Designing an antibody Fv against an acyl carrier protein

The target is an acyl carrier protein from Eubacteriales, with this sequence: MILQKVIRLLSDELGVDEANIGSSMSLEDLGVDEMAMDNLVMALESEYGLEVSPEQTDRFETVEDVASFVEDNLE

The site is mostly helical and rich in acidic residues, with methionines and other nonpolar side chains among them.

The starting Fv, which is the first parent, is: VH: EVKLVESGGGLVKPGGSLKLSCAASGFTVSSAYMSWIRQTPEKRLEWVATIRKGGSRTYYPDSVKGRFTISKDNARNTLYLQMSSLRSGDTALYYCTRLDVLIRGFDVWGQGTTVTVSS VL: DVLMTQTPLSLPVSLGDQASISCRSSQSLHESFGYTYLEWYLQKPGQSPKLLIYKVSNRASGVPDRFSGSGSGTDFTLKISRVEAEDLGVYYCFQSTQLLMTFGSGTKLEIK

Structure prediction before any mutation:
Amino acid sequence: MILQKVIRLLSDELGVDEANIGSSMSLEDLGVDEMAMDNLVMALESEYGLEVSPEQTDRFETVEDVASFVEDNLE
Amino acid sequence: EVKLVESGGGLVKPGGSLKLSCAASGFTVSSAYMSWIRQTPEKRLEWVATIRKGGSRTYYPDSVKGRFTISKDNARNTLYLQMSSLRSGDTALYYCTRLDVLIRGFDVWGQGTTVTVSS
Amino acid sequence: DVLMTQTPLSLPVSLGDQASISCRSSQSLHESFGYTYLEWYLQKPGQSPKLLIYKVSNRASGVPDRFSGSGSGTDFTLKISRVEAEDLGVYYCFQSTQLLMTFGSGTKLEIK
Repeated sequence: MILQKVIRLLSDELGVDEANIGSSMSLEDLGVDEMAMDNLVMALESEYGLEVSPEQTDRFETVEDVASFVEDNLE
Repeated sequence: EVKLVESGGGLVKPGGSLKLSCAASGFTVSSAYMSWIRQTPEKRLEWVATIRKGGSRTYYPDSVKGRFTISKDNARNTLYLQMSSLRSGDTALYYCTRLDVLIRGFDVWGQGTTVTVSS
Repeated sequence: DVLMTQTPLSLPVSLGDQASISCRSSQSLHESFGYTYLEWYLQKPGQSPKLLIYKVSNRASGVPDRFSGSGSGTDFTLKISRVEAEDLGVYYCFQSTQLLMTFGSGTKLEIK
């Protein structure tokens, strides 16, 4: 499931327990800075074969925004 | 054939500046993560810069941050490394590389261009 | 920053020997989607480095199956089952788990 994979990726990047990452949590409140966002994007591009534009990353506000983006682009 | 060719190396005094170029063929630099890797006289390999596909973000280790700038010219299919405030510790063979994001490894390397920082 | 320490620094072998090269990271390497981004590169004399192994154990295109990688956490190993003359050179491990990437110190594989 995409959401669970995104939560695991954030847990690994930020050092935060997966149990403490909720789908509606703000990425900024979780401590995702520019470096963490770039690592996240590189991981998504690698795992799913995607290309993620700056305009698309600007729309990532919550954990579920990221998961929804990935789901929408896997077709 | 995928190929990277570096140029612009030379002898420079400490505190000086130098701009390296890397001409790419067989692929477009605009669609790839590109990096500079250097090899010191002691044969250590050091990552020095990475630029994203679209050029929107650049990344550097602390050892060169603020002194080196990676950039690219998509129209010329060319990667650059602008170096300033050079130190003797920057003496190295500088490789242009492509980072394959699917494997997160450097799959294409140029032959390198030598930078010597000496009084 | 993650320090990558290789042992041995020099590994003299006879052709046909097995060879084993160790790489240790100063901290457990960060996983991404269940992958550890640990690579091995070979630099043959007079050549640029070339990718041998990615994601710990996957051989790059054209790399013979006598090369194998393994490991997890902080300890990683490259093995060569039967060394051939074309295998001589300097081997580097590399971590690319984050965009702040680091190489190991290098291991020179050479003839006794």

Numbering is sequential along each chain. Binder residues carry VH or VL, and residues without a chain label belong to the target. Each variant is compared with its parent, the best design so far. All structures, and whether binding rises or falls, are computed predictions that no measurement has confirmed.

1. What does L to D at position 99 of VL, in CDR-L3, do? Predicted binding is reduced. The leucine lies against D38 and M42 and makes a backbone hydrogen bond to N39, whereas the variant cannot be placed reliably. A charged group is probably a poor substitute for that nonpolar packing.

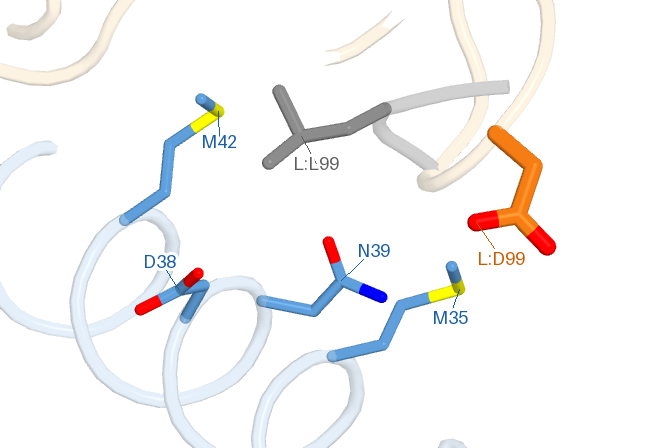
L (gray) to D (orange) at VL position 99, with target residues M35, D38, N39 and M42 in blue. These views use one predicted model apiece and draw its polar contacts as dashes; the text goes by what most predictions agree on, which may be fewer bonds.

2. How does R to K at position 52 of VH, in CDR-H2, fare? Predicted binding is essentially unchanged, and the parent stays. Both side chains form a salt bridge with D38, so in this setting lysine seems able to stand in for arginine.

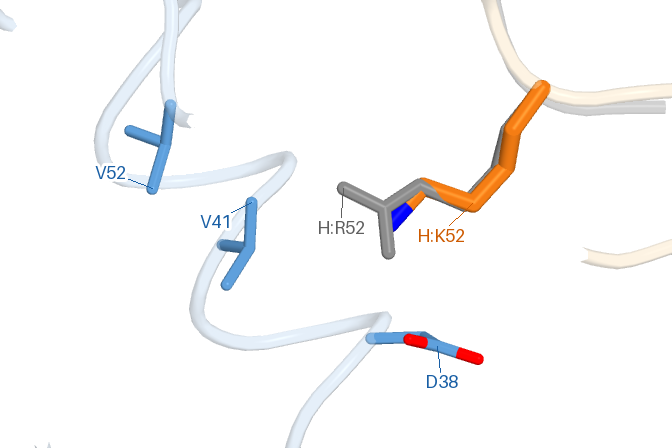
R to K at VH position 52, with target D38, V41 and V52.

3. What follows from S to F at position 96 of VL, in CDR-L3? The edit is predicted to be advantageous and is carried forward. Serine hardly reaches M42, while phenylalanine rests against it. An aromatic ring suits methionine's flexible, nonpolar side chain, which may outweigh the loss of contact between VL F33 and Y48.

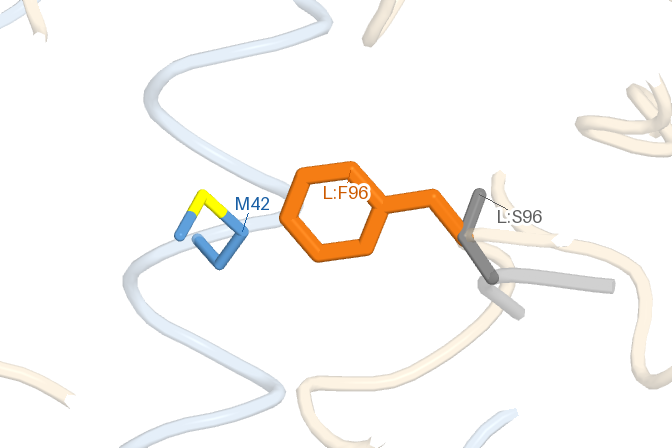
S to F at VL position 96, with target M42.

4. What about L to A at position 102 of VH, in CDR-H3? Predicted binding is improved, making this the new parent. Leucine packs against S46, which alanine only grazes. VH K53 gains contact with E45 and a salt bridge to E51, and VH Y59 meets M35, though VH S56 leaves P54. Less bulk may let the neighboring loop settle better.

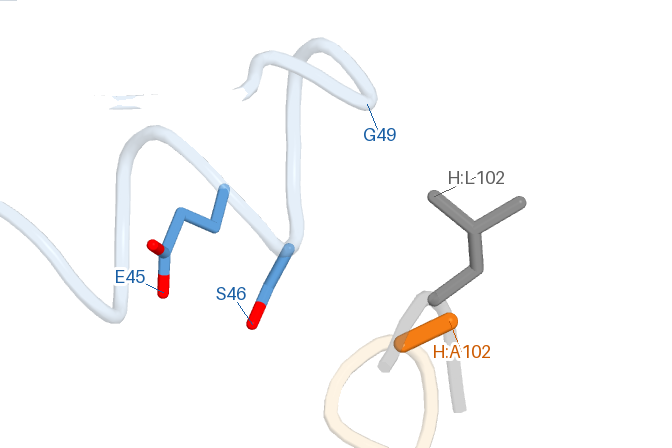
L to A at VH position 102, with target E45, S46 and G49.

5. What is the effect of R to Y at position 57 of VH, in CDR-H2? It is predicted to be severely damaging. Arginine forms salt bridges with E34 and D38; tyrosine instead touches P54 and hydrogen-bonds to T57. These neutral contacts apparently cannot replace charge pairing with the acidic patch.

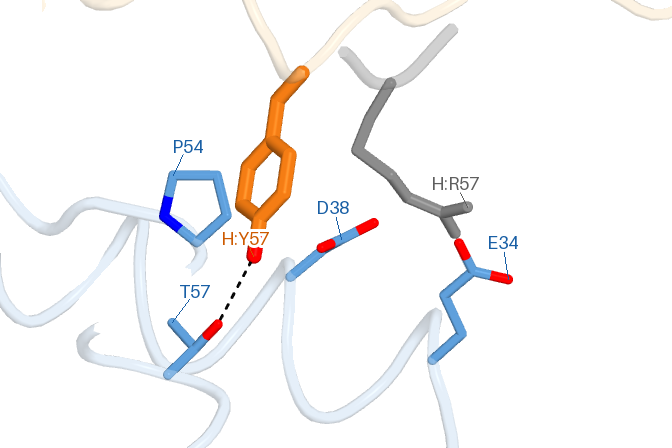
R to Y at VH position 57, with target E34, D38, P54 and T57.

6. What happens with S to R at position 32 of VL, in CDR-L1? Predicted binding is greatly reduced. Serine skims L9, D12, E13 and A43. Arginine gains a salt bridge to E13, but those from VH R52 to D38 and VH K53 to E51 disappear, suggesting that the long side chain shifts the whole fit.

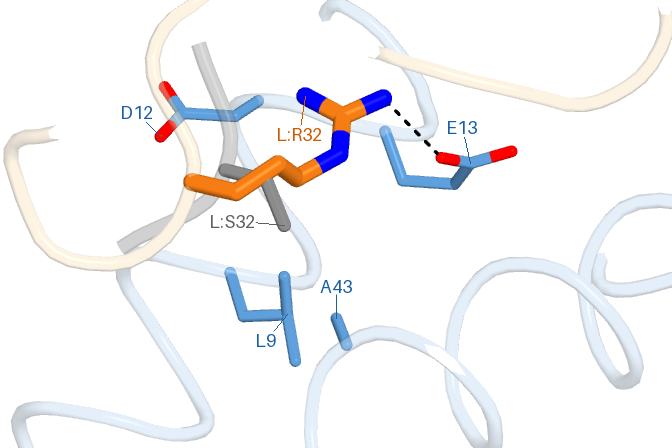
S to R at VL position 32, with target L9, D12, E13 and A43.

7. How does Y to R at position 59 of VH, in CDR-H2, turn out? This edit is predicted to be highly damaging. Tyrosine lies against M35 and D38 and hydrogen-bonds to the latter. The variant has no dependable pose, but positive charge seems no substitute for the ring and hydroxyl, even beside an acid.

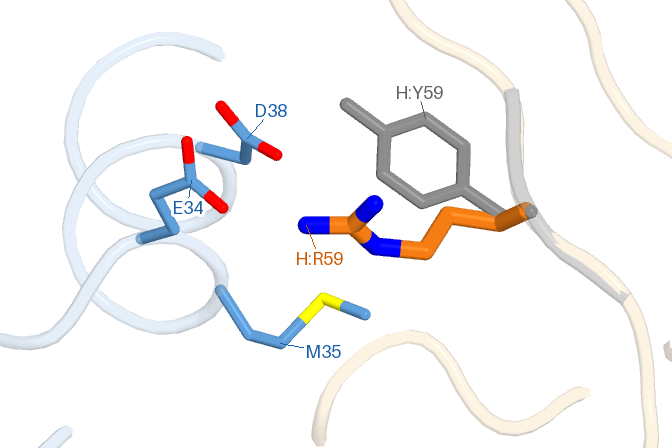
Y to R at VH position 59, overlaid on the parent's pose, with target E34, M35 and D38.

8. What comes of Q to L at position 98 of VL, in CDR-L3? Predicted binding is reduced. Both residues touch N39, but leucine cannot make glutamine's hydrogen bond to the E13 backbone. VL H30 also loses its bond to the D12 backbone, so the amide may help secure this edge of the site.

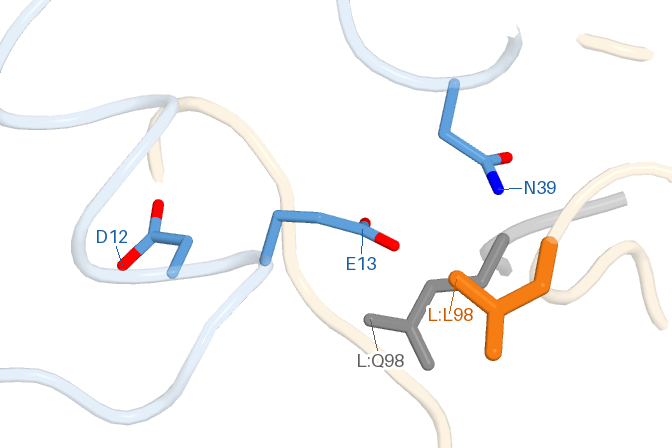
Q to L at VL position 98, with target D12, E13 and N39.

9. What does L to K at position 99 of VL do? Predicted binding is sharply reduced. In this parent the leucine nestles among M35, D38, N39 and M42, and no trustworthy pose emerges with lysine. Since aspartate also fares poorly, the position probably needs nonpolar packing rather than either charge.

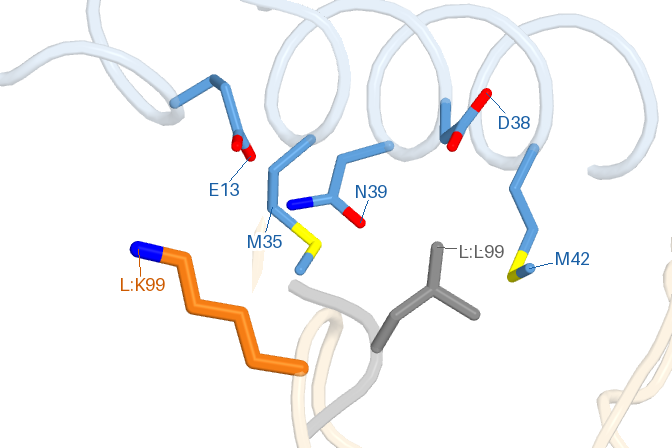
L to K at VL position 99, with target E13, M35, D38, N39 and M42.

10. How does E to N at position 31 of VL, in CDR-L1, fare? It is predicted to be very damaging. Glutamate sits near the like-charged D12, which asparagine only brushes. Removing that repulsion should help, so the local contacts do not explain the result. Elsewhere, the lost salt bridge from VH R52 to D38 may contribute.

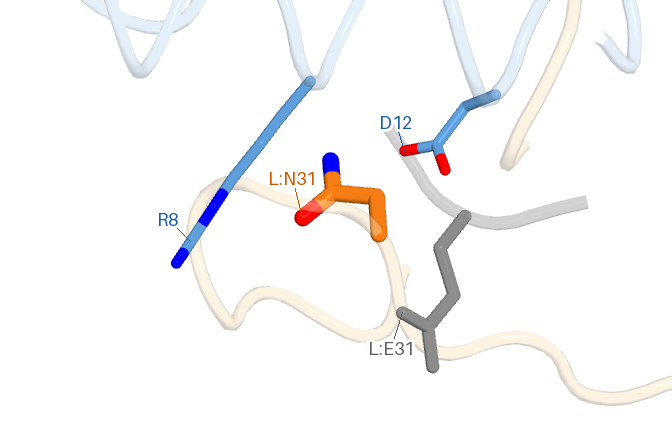
E to N at VL position 31, with target R8 and D12.

11. What about R to L at position 104 of VH, in CDR-H3? The edit is predicted to be tolerated, with no clear gain, and is not kept. Leucine preserves arginine's contact with M42 and adds S46, suggesting that packing matters more here than charge.

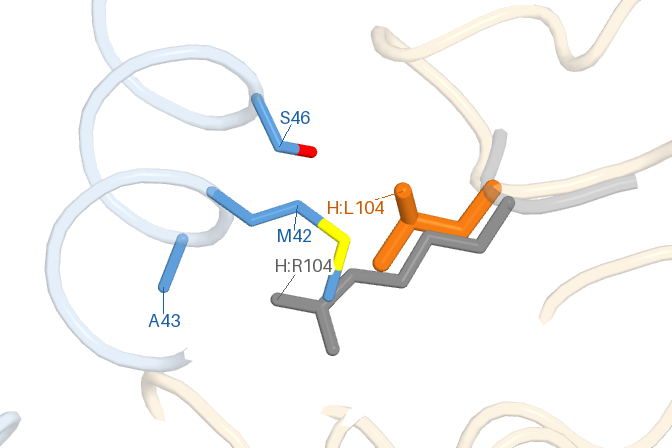
R to L at VH position 104, with target M42, A43 and S46.

12. What follows from H to N at position 30 of VL, in CDR-L1? Predicted binding is reduced. Histidine hydrogen-bonds to the D12 backbone, while the shorter asparagine scarcely reaches that residue. Salt bridges from VH to D38 and E51 also vanish, so the bond may help hold the Fv in position.

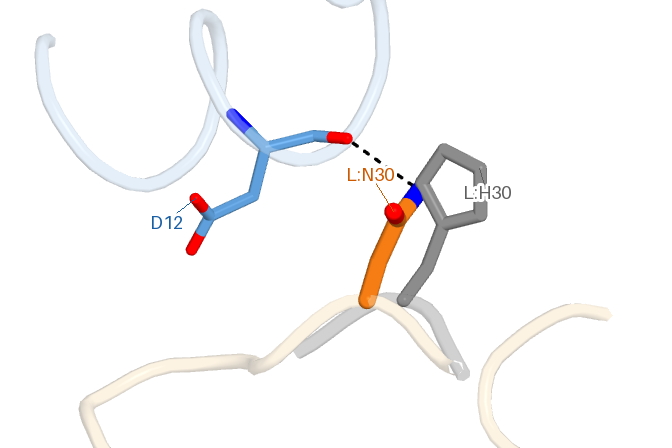
H to N at VL position 30, with target D12.

13. How does R to K at position 52 of VH behave in the current parent? Here it is predicted to be damaging. Arginine now packs against D38 and hydrogen-bonds to its backbone, besides forming the salt bridge. Lysine loses all this and merely skirts V41 and E45. The edit's earlier tolerance probably reflects a parent in which arginine does less.

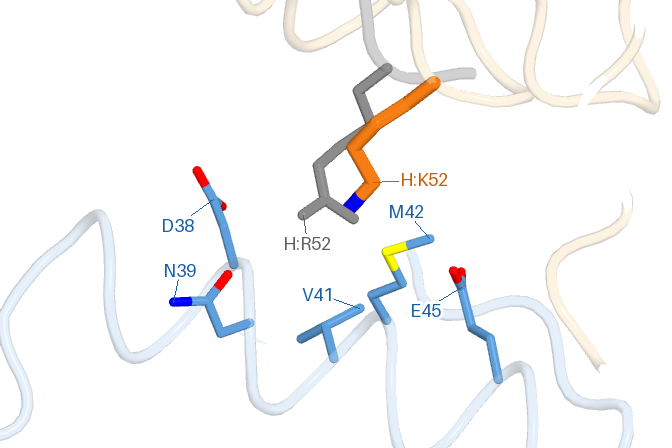
R to K at VH position 52, with target D38, N39, V41, M42 and E45.

14. What is the effect of F to K at position 33 of VL, in CDR-L1? Predicted binding is greatly reduced. The ring sits among K5, L9, A43, E47 and Y48, and the lysine variant finds no convincing placement. This patch likely needs a broad nonpolar face that lysine lacks.

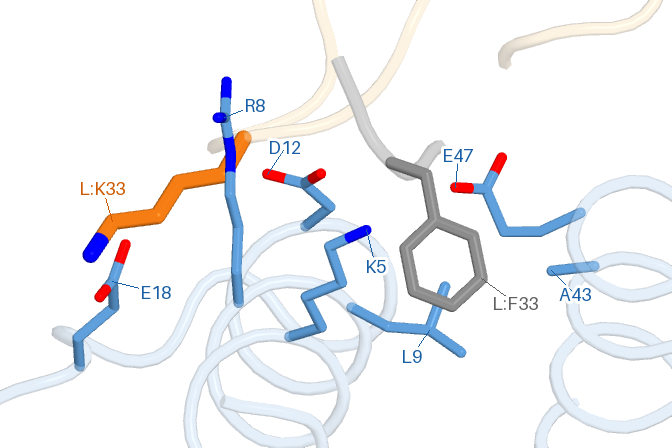
F to K at VL position 33, overlaid on the parent's pose, with target residues including K5, L9, A43 and E47.

15. What happens with Y to T at position 33 of VH, in CDR-H1? The edit is predicted to be damaging. Tyrosine leans on M42 and hydrogen-bonds to E45. Threonine keeps no stable contact with the target, presumably because it is too short.

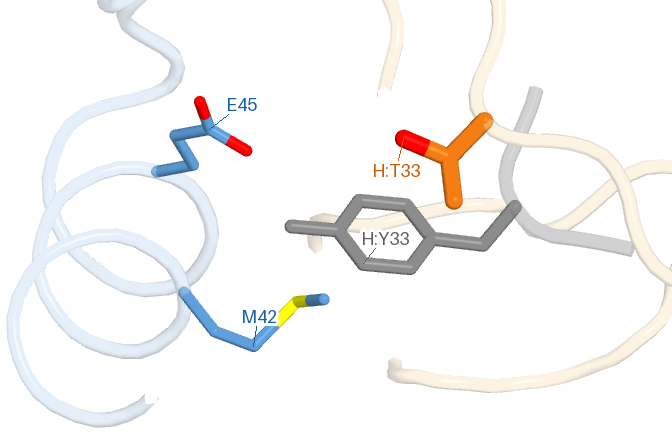
Y to T at VH position 33, with target M42 and E45.

16. And Y to W at position 33 of VH? Predicted binding is again reduced. Tryptophan retains M42 and adds D38, but loses the hydrogen bond to E45. Together with the threonine variant, this suggests that both tyrosine's reach and its hydroxyl matter.

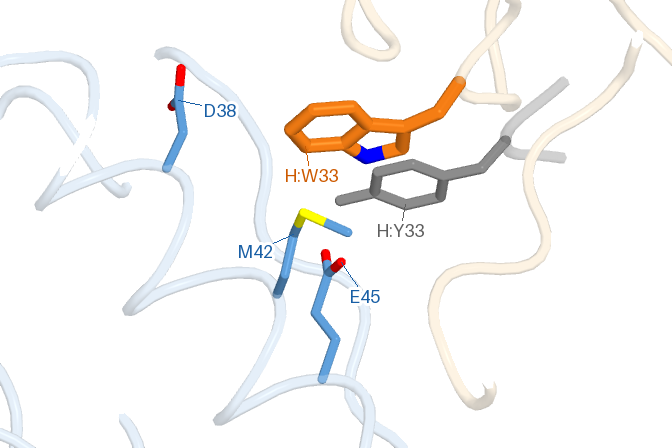
Y to W at VH position 33, with target D38, M42 and E45.

17. What comes of K to H at position 53 of VH, in CDR-H2? Predicted binding is improved, and the edit is kept. Lysine forms salt bridges with E45 and E51; histidine packs against both and hydrogen-bonds to E45. VH V101 also gains packing with S46, and VL E31 no longer crowds D12. A snugger fit may repay the lost charge pairing.

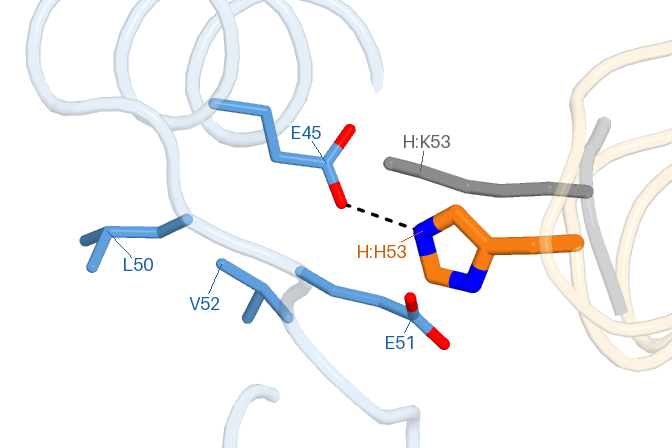
K to H at VH position 53, with target E45, L50, E51 and V52.

The best design overall combines S to F at position 96 of VL, L to A at position 102 of VH and K to H at position 53 of VH. Its predicted binding is greatly improved over the start, with moderate confidence in the modelled interface.

Its sequence is: VH: EVKLVESGGGLVKPGGSLKLSCAASGFTVSSAYMSWIRQTPEKRLEWVATIRHGGSRTYYPDSVKGRFTISKDNARNTLYLQMSSLRSGDTALYYCTRLDVAIRGFDVWGQGTTVTVSS VL: DVLMTQTPLSLPVSLGDQASISCRSSQSLHESFGYTYLEWYLQKPGQSPKLLIYKVSNRASGVPDRFSGSGSGTDFTLKISRVEAEDLGVYYCFQFTQLLMTFGSGTKLEIK

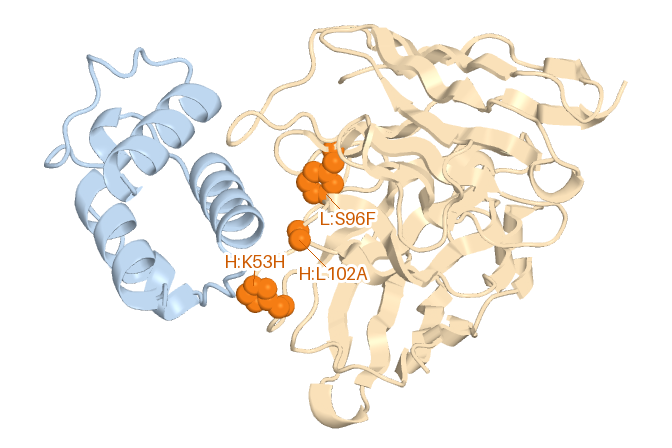
The whole final complex, with the target pale blue, the binder pale orange and side chains that differ from the start as orange spheres.

What does this target want from a binder? Around M42, the predictions favor aromatic or nonpolar packing from VL F96, VL L99 and VH Y33, whose hydroxyl also reaches E45. At E34 and D38, they favor arginines at VH positions 52 and 57, supported by the ring and hydroxyl of VH Y59. Near E45 and S46, they prefer histidine at VH position 53 and a small side chain at VH position 102. Across the site, they favor the ring of VL F33 against L9 and A43, with hydrogen bonds from VL H30 and VL Q98 to D12 and E13.

The predictions argue against charge at VL position 99, replacing VL E31 with asparagine, and edits that give up those hydrogen bonds. They also discourage adding positive charge merely because the target is acidic: arginine or lysine in place of VL S32, VL F33, VL L99 or VH Y59 greatly reduces predicted binding.